Substitutions in an antibody Fv modelled against a NIPSNAP family protein

The starting design is an antibody Fv set against a largely helical face of a NIPSNAP family containing protein from Desulfosarcina ovata. All structures here are computed, and every verdict on binding comes from scoring those models, not from experiment.

Target sequence: MITCYLRYVIDPYKIDQFEEYAKMWIPLVNKFEGTHHGYWLPYEGANNIAIALFSFPSLKAYEEYRMKIAQDEDCQKAFKFKEETRCIKSIERSFMKPLLE

Starting Fv: VH: EVQLQESGPSLVKPSQTLSLTCSVTGDSVEYDYWSWIRKFPGNKLEYMGYIASDGETKYHPSLKSRISITRDTSKNQYYLQLNSVTTEDTATYYCARFSMDYWGQGTSVTVSS VL: DIVLTQSPATLSVTPGDSVSLSCRASQSVYDFLHWYQQKSHESPRLLIKYADERQSGIPSRFSGSGSGTDFTLSINSVETEDFGMYFCQQGSSPPFTFGGGTKLEIK

Predicted complex (target, then binder):
Amino acid sequence: MITCYLRYVIDPYKIDQFEEYAKMWIPLVNKFEGTHHGYWLPYEGANNIAIALFSFPSLKAYEEYRMKIAQDEDCQKAFKFKEETRCIKSIERSFMKPLLE
Amino acid sequence: EVQLQESGPSLVKPSQTLSLTCSVTGDSVEYDYWSWIRKFPGNKLEYMGYIASDGETKYHPSLKSRISITRDTSKNQYYLQLNSVTTEDTATYYCARFSMDYWGQGTSVTVSS
Amino acid sequence: DIVLTQSPATLSVTPGDSVSLSCRASQSVYDFLHWYQQKSHESPRLLIKYADERQSGIPSRFSGSGSGTDFTLSINSVETEDFGMYFCQQGSSPPFTFGGGTKLEIK
């Protein structure tokens, strides 16, 4: 089990668009046998940072997910929405080992 | 470590069928997606198609009537068959994992009388 | 078919120079743009996947940027082993396509 950690730098004037984008991905990650743990949005402090966590059984499973989403019609709607809104300035991606006990 | 190796004839006559084998070690042909790519004289690369883990295939539209990609999971191999070849099919042929992080060494195929 | 146009066709540099290679797509490929290196008599080698993600084992002097239609591969302080052909490839829309390549050669 590995967890993908995403740190988004978002446009603070487009947080509503980022929320709409994030809602698209929760079911899409699950569609490709990932487990989406949710998003953490700005509340107090920095107004432009969001975090997401999702897990796959292995890095190979994550790589398969990245390849498959390119061709999926629902994922393409999300890519288009991201491109049109420009709500995300950058993404930092890290893979972590969960420690849950 | 994943390794791929192409094998097959280096010379094929026009109108015949080109048949190539990719032998895979260090990974399972059954549980991944596998591609064929070719490089023409003049450094032009073409993605020919792939076979998915469920056995479904996708082909370049210009090749769809002549190409077949198949596999034998018991031998851990997958295959390219290209029918009715012409001199325009002269190229170096590569097998590669679908993510294209591992490639074979390539096999040069000349189509000539 | 999505056409990928690479420029320049040839780039002559001295080791130690920093360089940028361009790939432009005829329509948006989002982030599904990958970069490969191919040296003489070798197979292509994946350098950058998904526009900006460096493949495992690739030196940090290689980086990628861009999205949509305009993409750049950057090599900070070129080394002698870096000379060869560089290709971009889109994996967004079948048929998947490659650019025509940029030759990086010693000046």
């Amino acid at each position: 089990m590995i967890t993908c950690y995403l740190r988004y730098v978002i446009d603070p004037y487009k947080i509503d668009q980022f929320e709409e984008y994030a809602k698209m991905w929760i079911p899409l990650v699950n569609k490709f046998e990932g487990t989406h743990h949710g998003y953490w949005l700005p509340y107090e402090g920095a107004n432009n940072i969001a975090i997401a966590l999702f897990s796959f059984p292995s890095l190979k499973a994550y790589e398969e997910y990245r390849m498959k989403i390119a061709q999926d019609e629902d994922c393409q709607k999300a890519f288009k929405f991201k491109e049109e809104t420009r709500c995300i300035k950058s993404i930092e991606r890290s893979f972590m080992k969960p420690l849950l006990e | 470590e994943v390794q791929l190796q192409e094998s097959g004839p280096s010379l094929v006559k026009p109108s015949q069928t080109l048949s190539l084998t990719c032998s895979v070690t260090g990974d399972s042909v059954e549980y991944d997606y596998w591609s064929w790519i070719r490089k023409f004289p003049g450094n032009k690369l073409e993605y020919m198609g792939y076979i998915a883990s469920d056995g479904e295939t996708k082909y370049h539209p210009s090749l769809k009537s002549r190409i077949s990609i198949t596999r034998d999971t018991s031998k851990n191999q997958y295959y390219l068959q290209l029918n009715s070849v012409t001199t325009e099919d002269t190229a170096t042929y590569y097998c590669a994992r679908f993510s294209m992080d591992y490639w074979g060494q390539g096999t040069s195929v000349t189509v000539s009388s | 078919d999505i056409v990928l146009t690479q420029s320049p066709a040839t780039l002559s540099v001295t080791p130690g120079d920093s360089v940028s290679l361009s790939c432009r797509a005829s329509q948006s490929v989002y982030d599904f743009l990958h970069w490969y290196q191919q040296k003489s008599h070798e197979s292509p080698r994946l350098l950058i996947k998904y526009a900006d993600e460096r493949q495992s084992g690739i030196p940090s002097r290689f980086s990628g940027s861009g999205s949509g239609t305009d993409f750049t591969l950057s090599i900070n302080s070129v080394e002698t082993e870096d000379f060869g052909m560089y290709f971009c490839q889109q994996g967004s829309s079948p048929p998947f396509t490659f650019g025509g390549g940029t030759k990086l050669e010693i000046k």

Numbering is sequential along each chain. Antibody residues are marked VH or VL, and unmarked residues belong to the target.

VH lies along the helical stretch from Lys60 to Lys68, with VH Asp27 and Asp32 paired with Lys60, VH Tyr33 against Lys68, and VH Phe98 and Ser99 against Met67. In CDR-L1, VL Tyr30 and Phe32 cover a patch around Phe79, while VL Ser28 and Asp31 reach Glu83 and Lys82. CDR-L2 meets Arg66 and the strand residue Arg93, and CDR-L3 gathers around Gln71.

The first mutant combines VH p.Tyr31Ser and VL p.Phe32Ile. VH Tyr31 only grazes Lys60 and Glu64, while VL Phe32 rests against Ala70 and Phe79. The mutant is predicted to bind more tightly than the starting design and becomes the current lead, with both substitutions kept. VH Ser31 hydrogen-bonds to Lys60, and VL Ile32 retains the hydrophobic contacts. VL Asp31 loses its salt bridge to Lys82, and the VL Ser92 backbone turns from Gln71 to Gln76. Trading a little-used ring for a well-placed hydroxyl may help, but the credit cannot be divided between the substitutions.

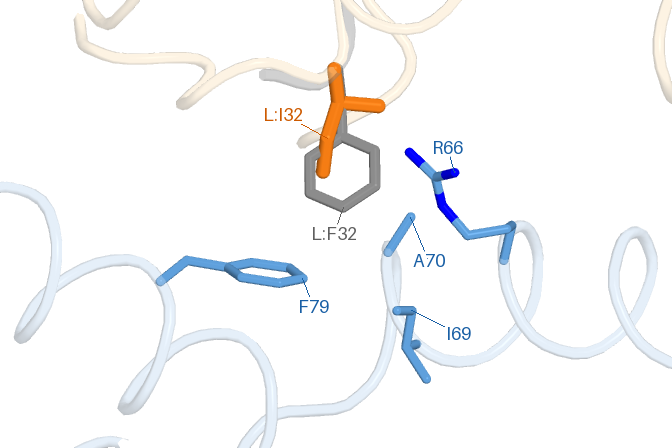
VL p.Phe32Ile beside target Arg66, Ile69, Ala70 and Phe79, with the old side chain in gray, the new one in orange and target residues in blue. Only one of the repeated predictions is pictured each time, with dashes for its possible hydrogen bonds; the text follows the consensus of the predictions, so the two can differ.

Next come VH p.Phe98Ile and VL p.Phe96Tyr, at rings that touch Met67 and Gln71 respectively. This pair scores below the current lead and is dropped. VH Ile98 still meets Met67, VL Tyr96 adds a hydrogen bond to Gln71, and the VL Asp31 bridge to Lys82 returns. These gains do not explain the decline. Isoleucine may cover the helix less well than a flat ring, though either substitution could be responsible.

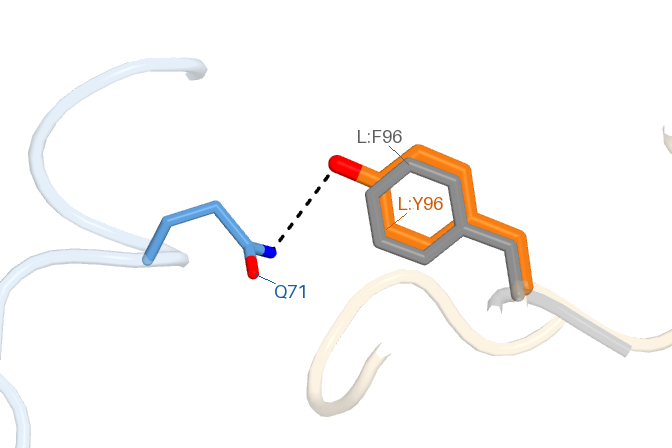
VL p.Phe96Tyr with target Gln71.

VL p.Tyr50Pro is paired with VL p.Phe96Trp. The original tyrosine lies against Arg66 and the phenylalanine against Gln71. Predicted binding is much weaker, and neither substitution is kept. The mutant has no reliable placement on the target, so its contacts cannot be read. Proline could distort CDR-L2 as well as remove the ring from Arg66, and tryptophan could crowd CDR-L3.

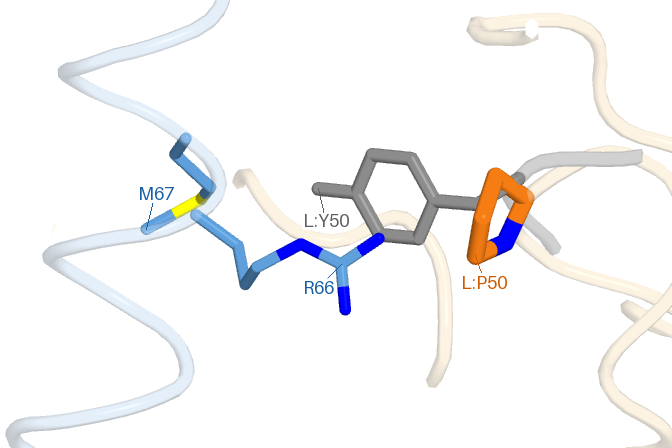
VL p.Tyr50Pro, laid onto the earlier design's pose, with target Arg66 and Met67.

VL p.Tyr30Val replaces a ring that spans Phe79, Lys80 and Glu83. The mutant scores far below the current lead and is discarded. Its position on the target is uncertain. Valine is hydrophobic but short, and probably cannot cover both the Phe79 ring and the aliphatic stems of the charged residues nearby.

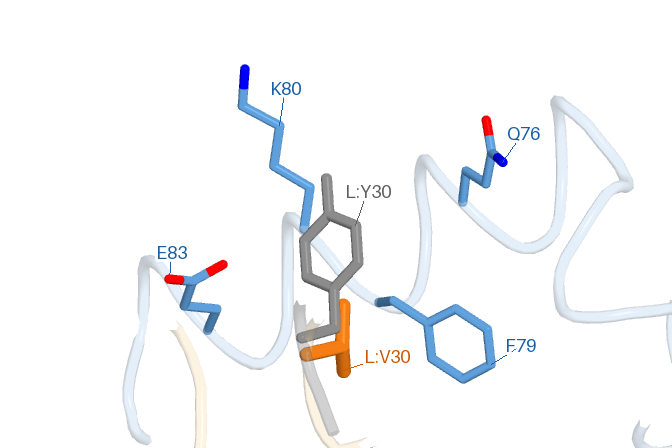
VL p.Tyr30Val with target Gln76, Phe79, Lys80 and Glu83.

VL p.Tyr30Gln puts a flexible amide in place of the same ring over Phe79, Lys80 and Glu83. This mutant is also predicted to bind far more weakly, and the tyrosine stays. Again no dependable pose emerges. Glutamine has more reach than valine and can form hydrogen bonds, so the two results suggest that the patch needs a broad, flat surface.

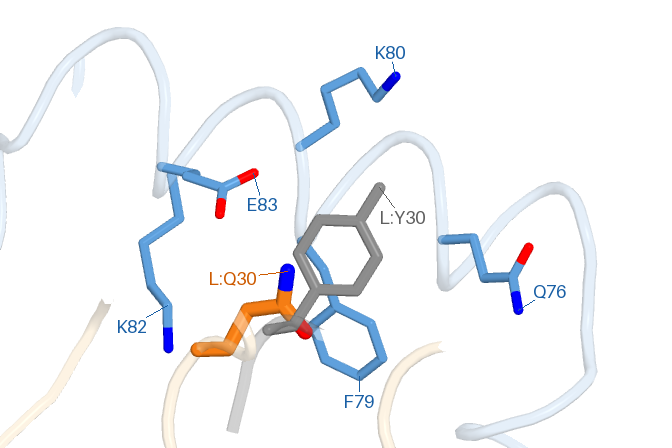
VL p.Tyr30Gln with target Gln76, Phe79, Lys80, Lys82 and Glu83.

The following mutant carries VL p.Lys49Arg and VL p.Pro94Gln. The lysine is a framework residue in marginal contact with Glu63, and the proline leans on Gln71. It scores about level with the current lead, which stands. VL Arg49 forms a salt bridge with Glu63 but also sits close to the positive Arg66, and VL Gln94 exchanges packing for a hydrogen bond to Gln71. The gains and costs may simply cancel.

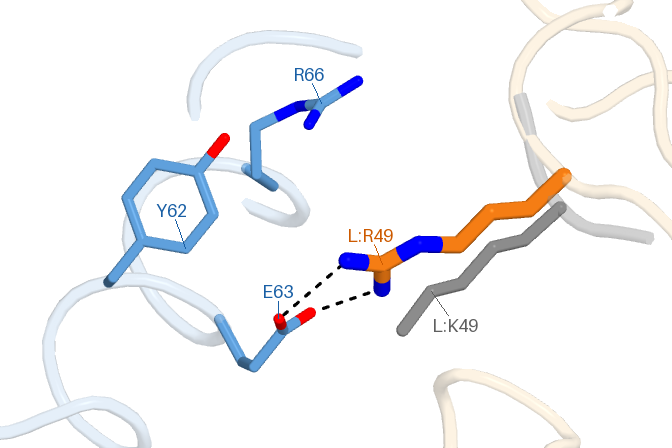
VL p.Lys49Arg with target Tyr62, Glu63 and Arg66.

VH p.Asp32Gly removes a CDR-H1 side chain that forms a salt bridge with Lys60. The mutant scores above the current lead and takes its place. The VH Gly32 backbone now hydrogen-bonds to Glu64. In the starting model the aspartate lay close to that glutamate, so removing it plausibly relieves repulsion and lets the main chain approach. A salt bridge can be worth giving up when its charge also faces a like charge.

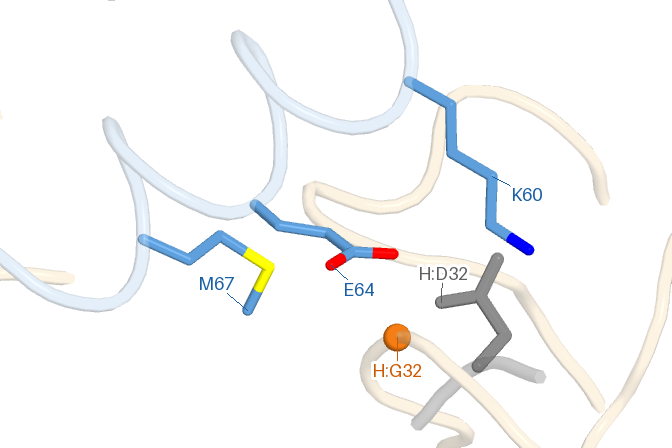
VH p.Asp32Gly with target Lys60, Glu64 and Met67.

In CDR-H3, VH p.Ser99Thr alters a residue that now only brushes Glu63 and Met67. Predicted binding is essentially unchanged, and the serine is retained. VH Thr99 makes no lasting contact with the target. VH Tyr33 and Ser53 pick up Glu64, and the salt bridge to Glu63, by now held by VL Lys49, passes to VH Arg97. This looks like a reshuffling of partners without net benefit.

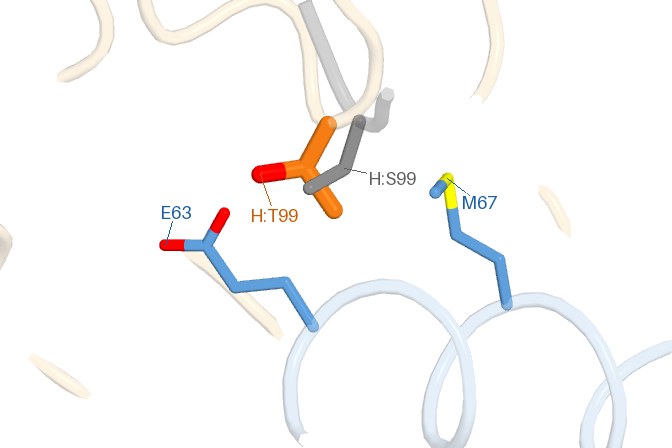
VH p.Ser99Thr with target Glu63 and Met67.

VH p.Met100Pro changes the neighbouring residue, which has no consistent contact with the target. This mutant is predicted to bind more tightly and is carried forward as the current lead. The proline does not engage the target either, but VH Phe98 gains contact with Glu63, VH Tyr33 settles against Glu64, and VH Ser53 hydrogen-bonds to Glu64. The backbone bonds from VH Gly32 to Glu64 and from VL Ser92 to Gln76 are lost. The effect is presumably indirect, with proline restraining CDR-H3 in a shape that suits the helix.

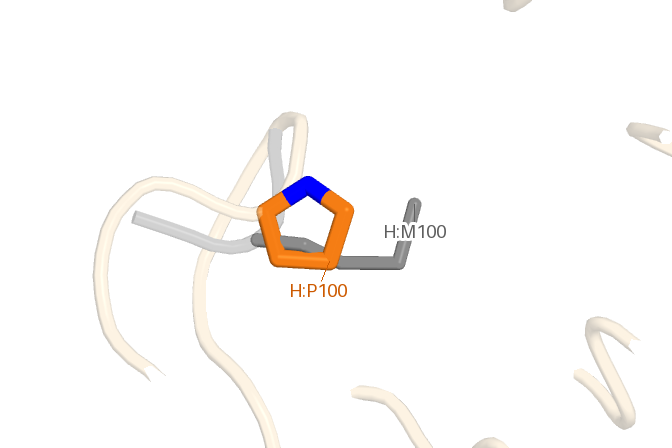
VH p.Met100Pro, with no target residue close enough to be drawn.

VH p.Ser53Gly removes the CDR-H2 hydroxyl that bonds to Glu64. The result is a near tie with the current lead, so the serine stays. VH Gly53 hardly reaches Glu64, but the VH Gly32 backbone bond to it reappears. Glu64 seems about equally well served by either donor.

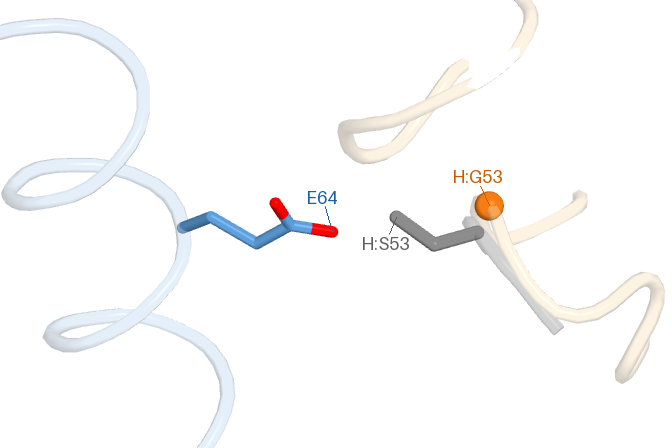
VH p.Ser53Gly with target Glu64.

Another mutant joins VH p.Phe98Asp with VL p.Tyr30Val. VH Phe98 now lies across Lys60, Glu63, Glu64 and Met67, and VL Tyr30 still spans Phe79, Lys80 and Glu83. It scores far below the current lead and is set aside. VH Asp98 touches only Glu63, and VL Val30 only Phe79. VL Ile32 loses Phe79, and VL Asp31 switches its salt bridge from Lys82 to Arg66. An acid beside glutamates is probably a poor replacement for a ring, but the valine was already very costly alone, so the aspartate's share is unknown.

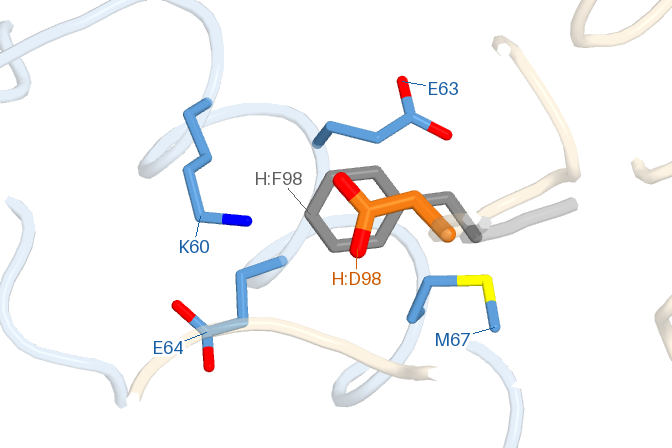
VH p.Phe98Asp with target Lys60, Glu63, Glu64 and Met67.

VL p.Tyr30Asn and VL p.Lys49Tyr together replace the ring over the Phe79 patch and the lysine paired with Glu63. The mutant is predicted to bind much more weakly, and both substitutions are dropped. VL Asn30 merely skims Gln76 and Glu83, while VL Tyr49 lies against Arg66. VL Asp31 meets Phe79 and VL Tyr50 bonds to the Arg66 backbone, but VL Gly91, Ser92 and Pro94 all lose Gln71. The light chain appears to shift, in keeping with a need for the ring at VL position 30, though the lost salt bridge may contribute.

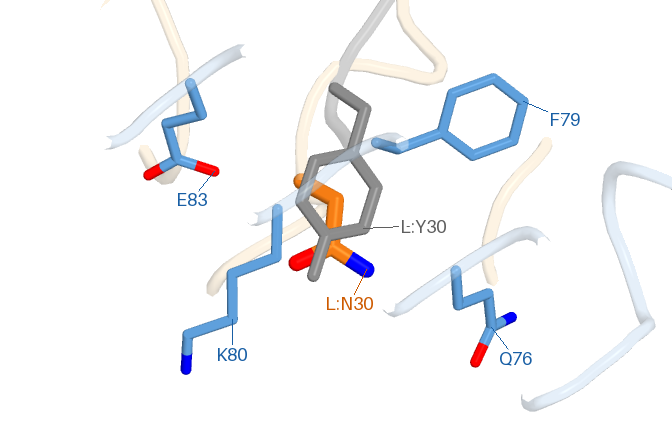
VL p.Tyr30Asn with target Gln76, Phe79, Lys80 and Glu83.

VH p.Tyr33Pro comes with VL p.Lys49Glu. The tyrosine covers Glu64, Met67 and Lys68, and the lysine pairs with Glu63. Predicted binding falls sharply, leaving the current lead in place. No trustworthy arrangement of the complex is found. Proline removes a wide contact surface and may bend CDR-H1, while glutamate would face the like-charged Glu63. Either could account for the result.

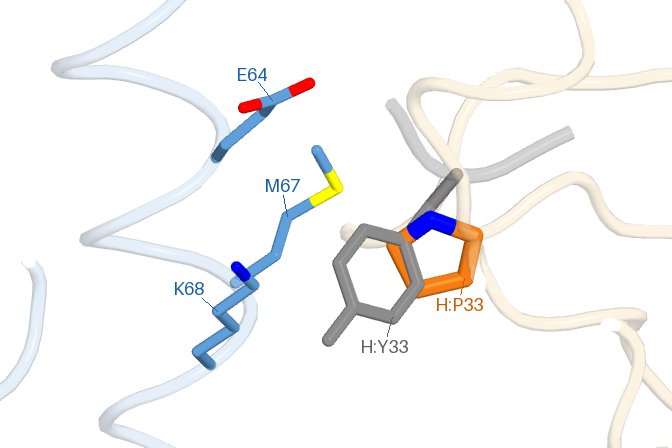
VH p.Tyr33Pro with target Glu64, Met67 and Lys68.

VH p.Ser28Gln changes a CDR-H1 residue whose backbone hydrogen-bonds to Lys60. The mutant scores on a par with the current lead and is not adopted. VH Gln28 makes the same bond. Because the contact uses the main chain, the side chain probably matters little.

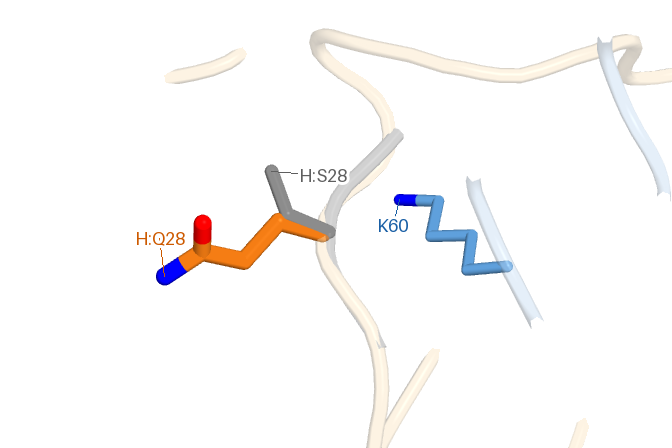
VH p.Ser28Gln with target Lys60.

VH p.Tyr33Asp swaps the ring over Glu64, Met67 and Lys68 for a short acid. It scores far below the current lead, and the tyrosine is kept. VH Asp33 holds no persistent contact, even with Lys68. VH Ser28 and Phe98 lose Lys60, and VH Ser53 loses Glu64. New links from VH Arg97 to Glu63 and from the VL Ser92 backbone to Gln76 do not compensate. As with proline here, loss of the ring's packing is a likely cause, perhaps compounded by repulsion from Glu64.

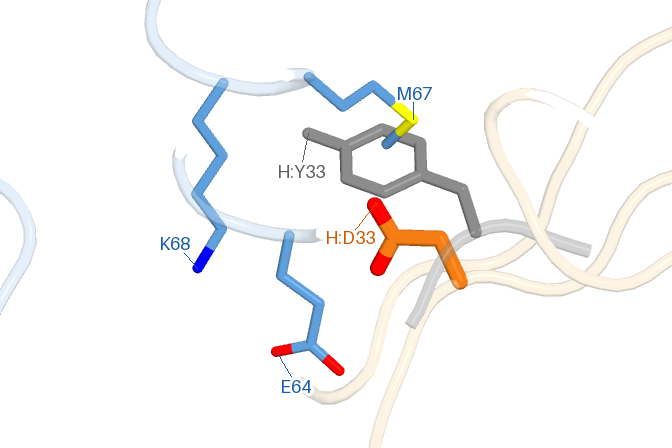
VH p.Tyr33Asp with target Glu64, Met67 and Lys68.

The best design overall carries VH p.Tyr31Ser, VH p.Asp32Gly, VH p.Met100Pro and VL p.Phe32Ile. It is predicted to bind much more tightly than the starting design, and its interface is modelled with confidence.

Final Fv: VH: EVQLQESGPSLVKPSQTLSLTCSVTGDSVESGYWSWIRKFPGNKLEYMGYIASDGETKYHPSLKSRISITRDTSKNQYYLQLNSVTTEDTATYYCARFSPDYWGQGTSVTVSS VL: DIVLTQSPATLSVTPGDSVSLSCRASQSVYDILHWYQQKSHESPRLLIKYADERQSGIPSRFSGSGSGTDFTLSINSVETEDFGMYFCQQGSSPPFTFGGGTKLEIK

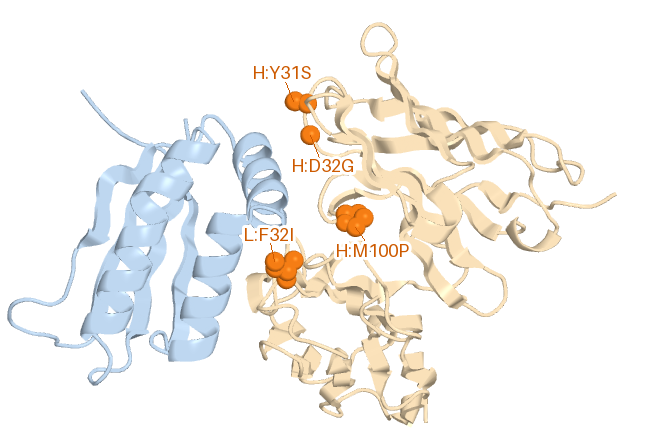
The whole final complex, with the target in pale blue, the Fv in pale orange and the side chains that differ from the start as orange spheres.

The predictions favor a binder that lays aromatic rings on this target's helices. The clearest cases are VL Tyr30 over Phe79, Lys80 and Glu83, and VH Tyr33 over Glu64, Met67 and Lys68. VH Phe98 at Met67, VL Tyr50 at Arg66 and VL Phe96 at Gln71 also look worth keeping, although they were changed only in pairs. At VL position 32, an aliphatic isoleucine serves against Ala70 and Phe79.

Around these rings, the models favor a small hydroxyl at VH position 31 for Lys60, glycine at VH position 32 near Glu64, and proline at VH position 100 to shape the loop. The best design also matches charges, pairing VH Asp27 with Lys60, VL Asp31 with Lys82, VL Lys49 with Glu63, and VL Glu53 with Arg66 and Arg93, while the CDR-L3 backbone holds Gln71. VH positions 28, 53 and 99 tolerate the substitutions tried. The predictions argue against shrinking the rings at VL position 30 and VH position 33, bringing more acid toward Glu63 and Glu64, and assuming that an extra hydrogen bond or salt bridge is always a gain.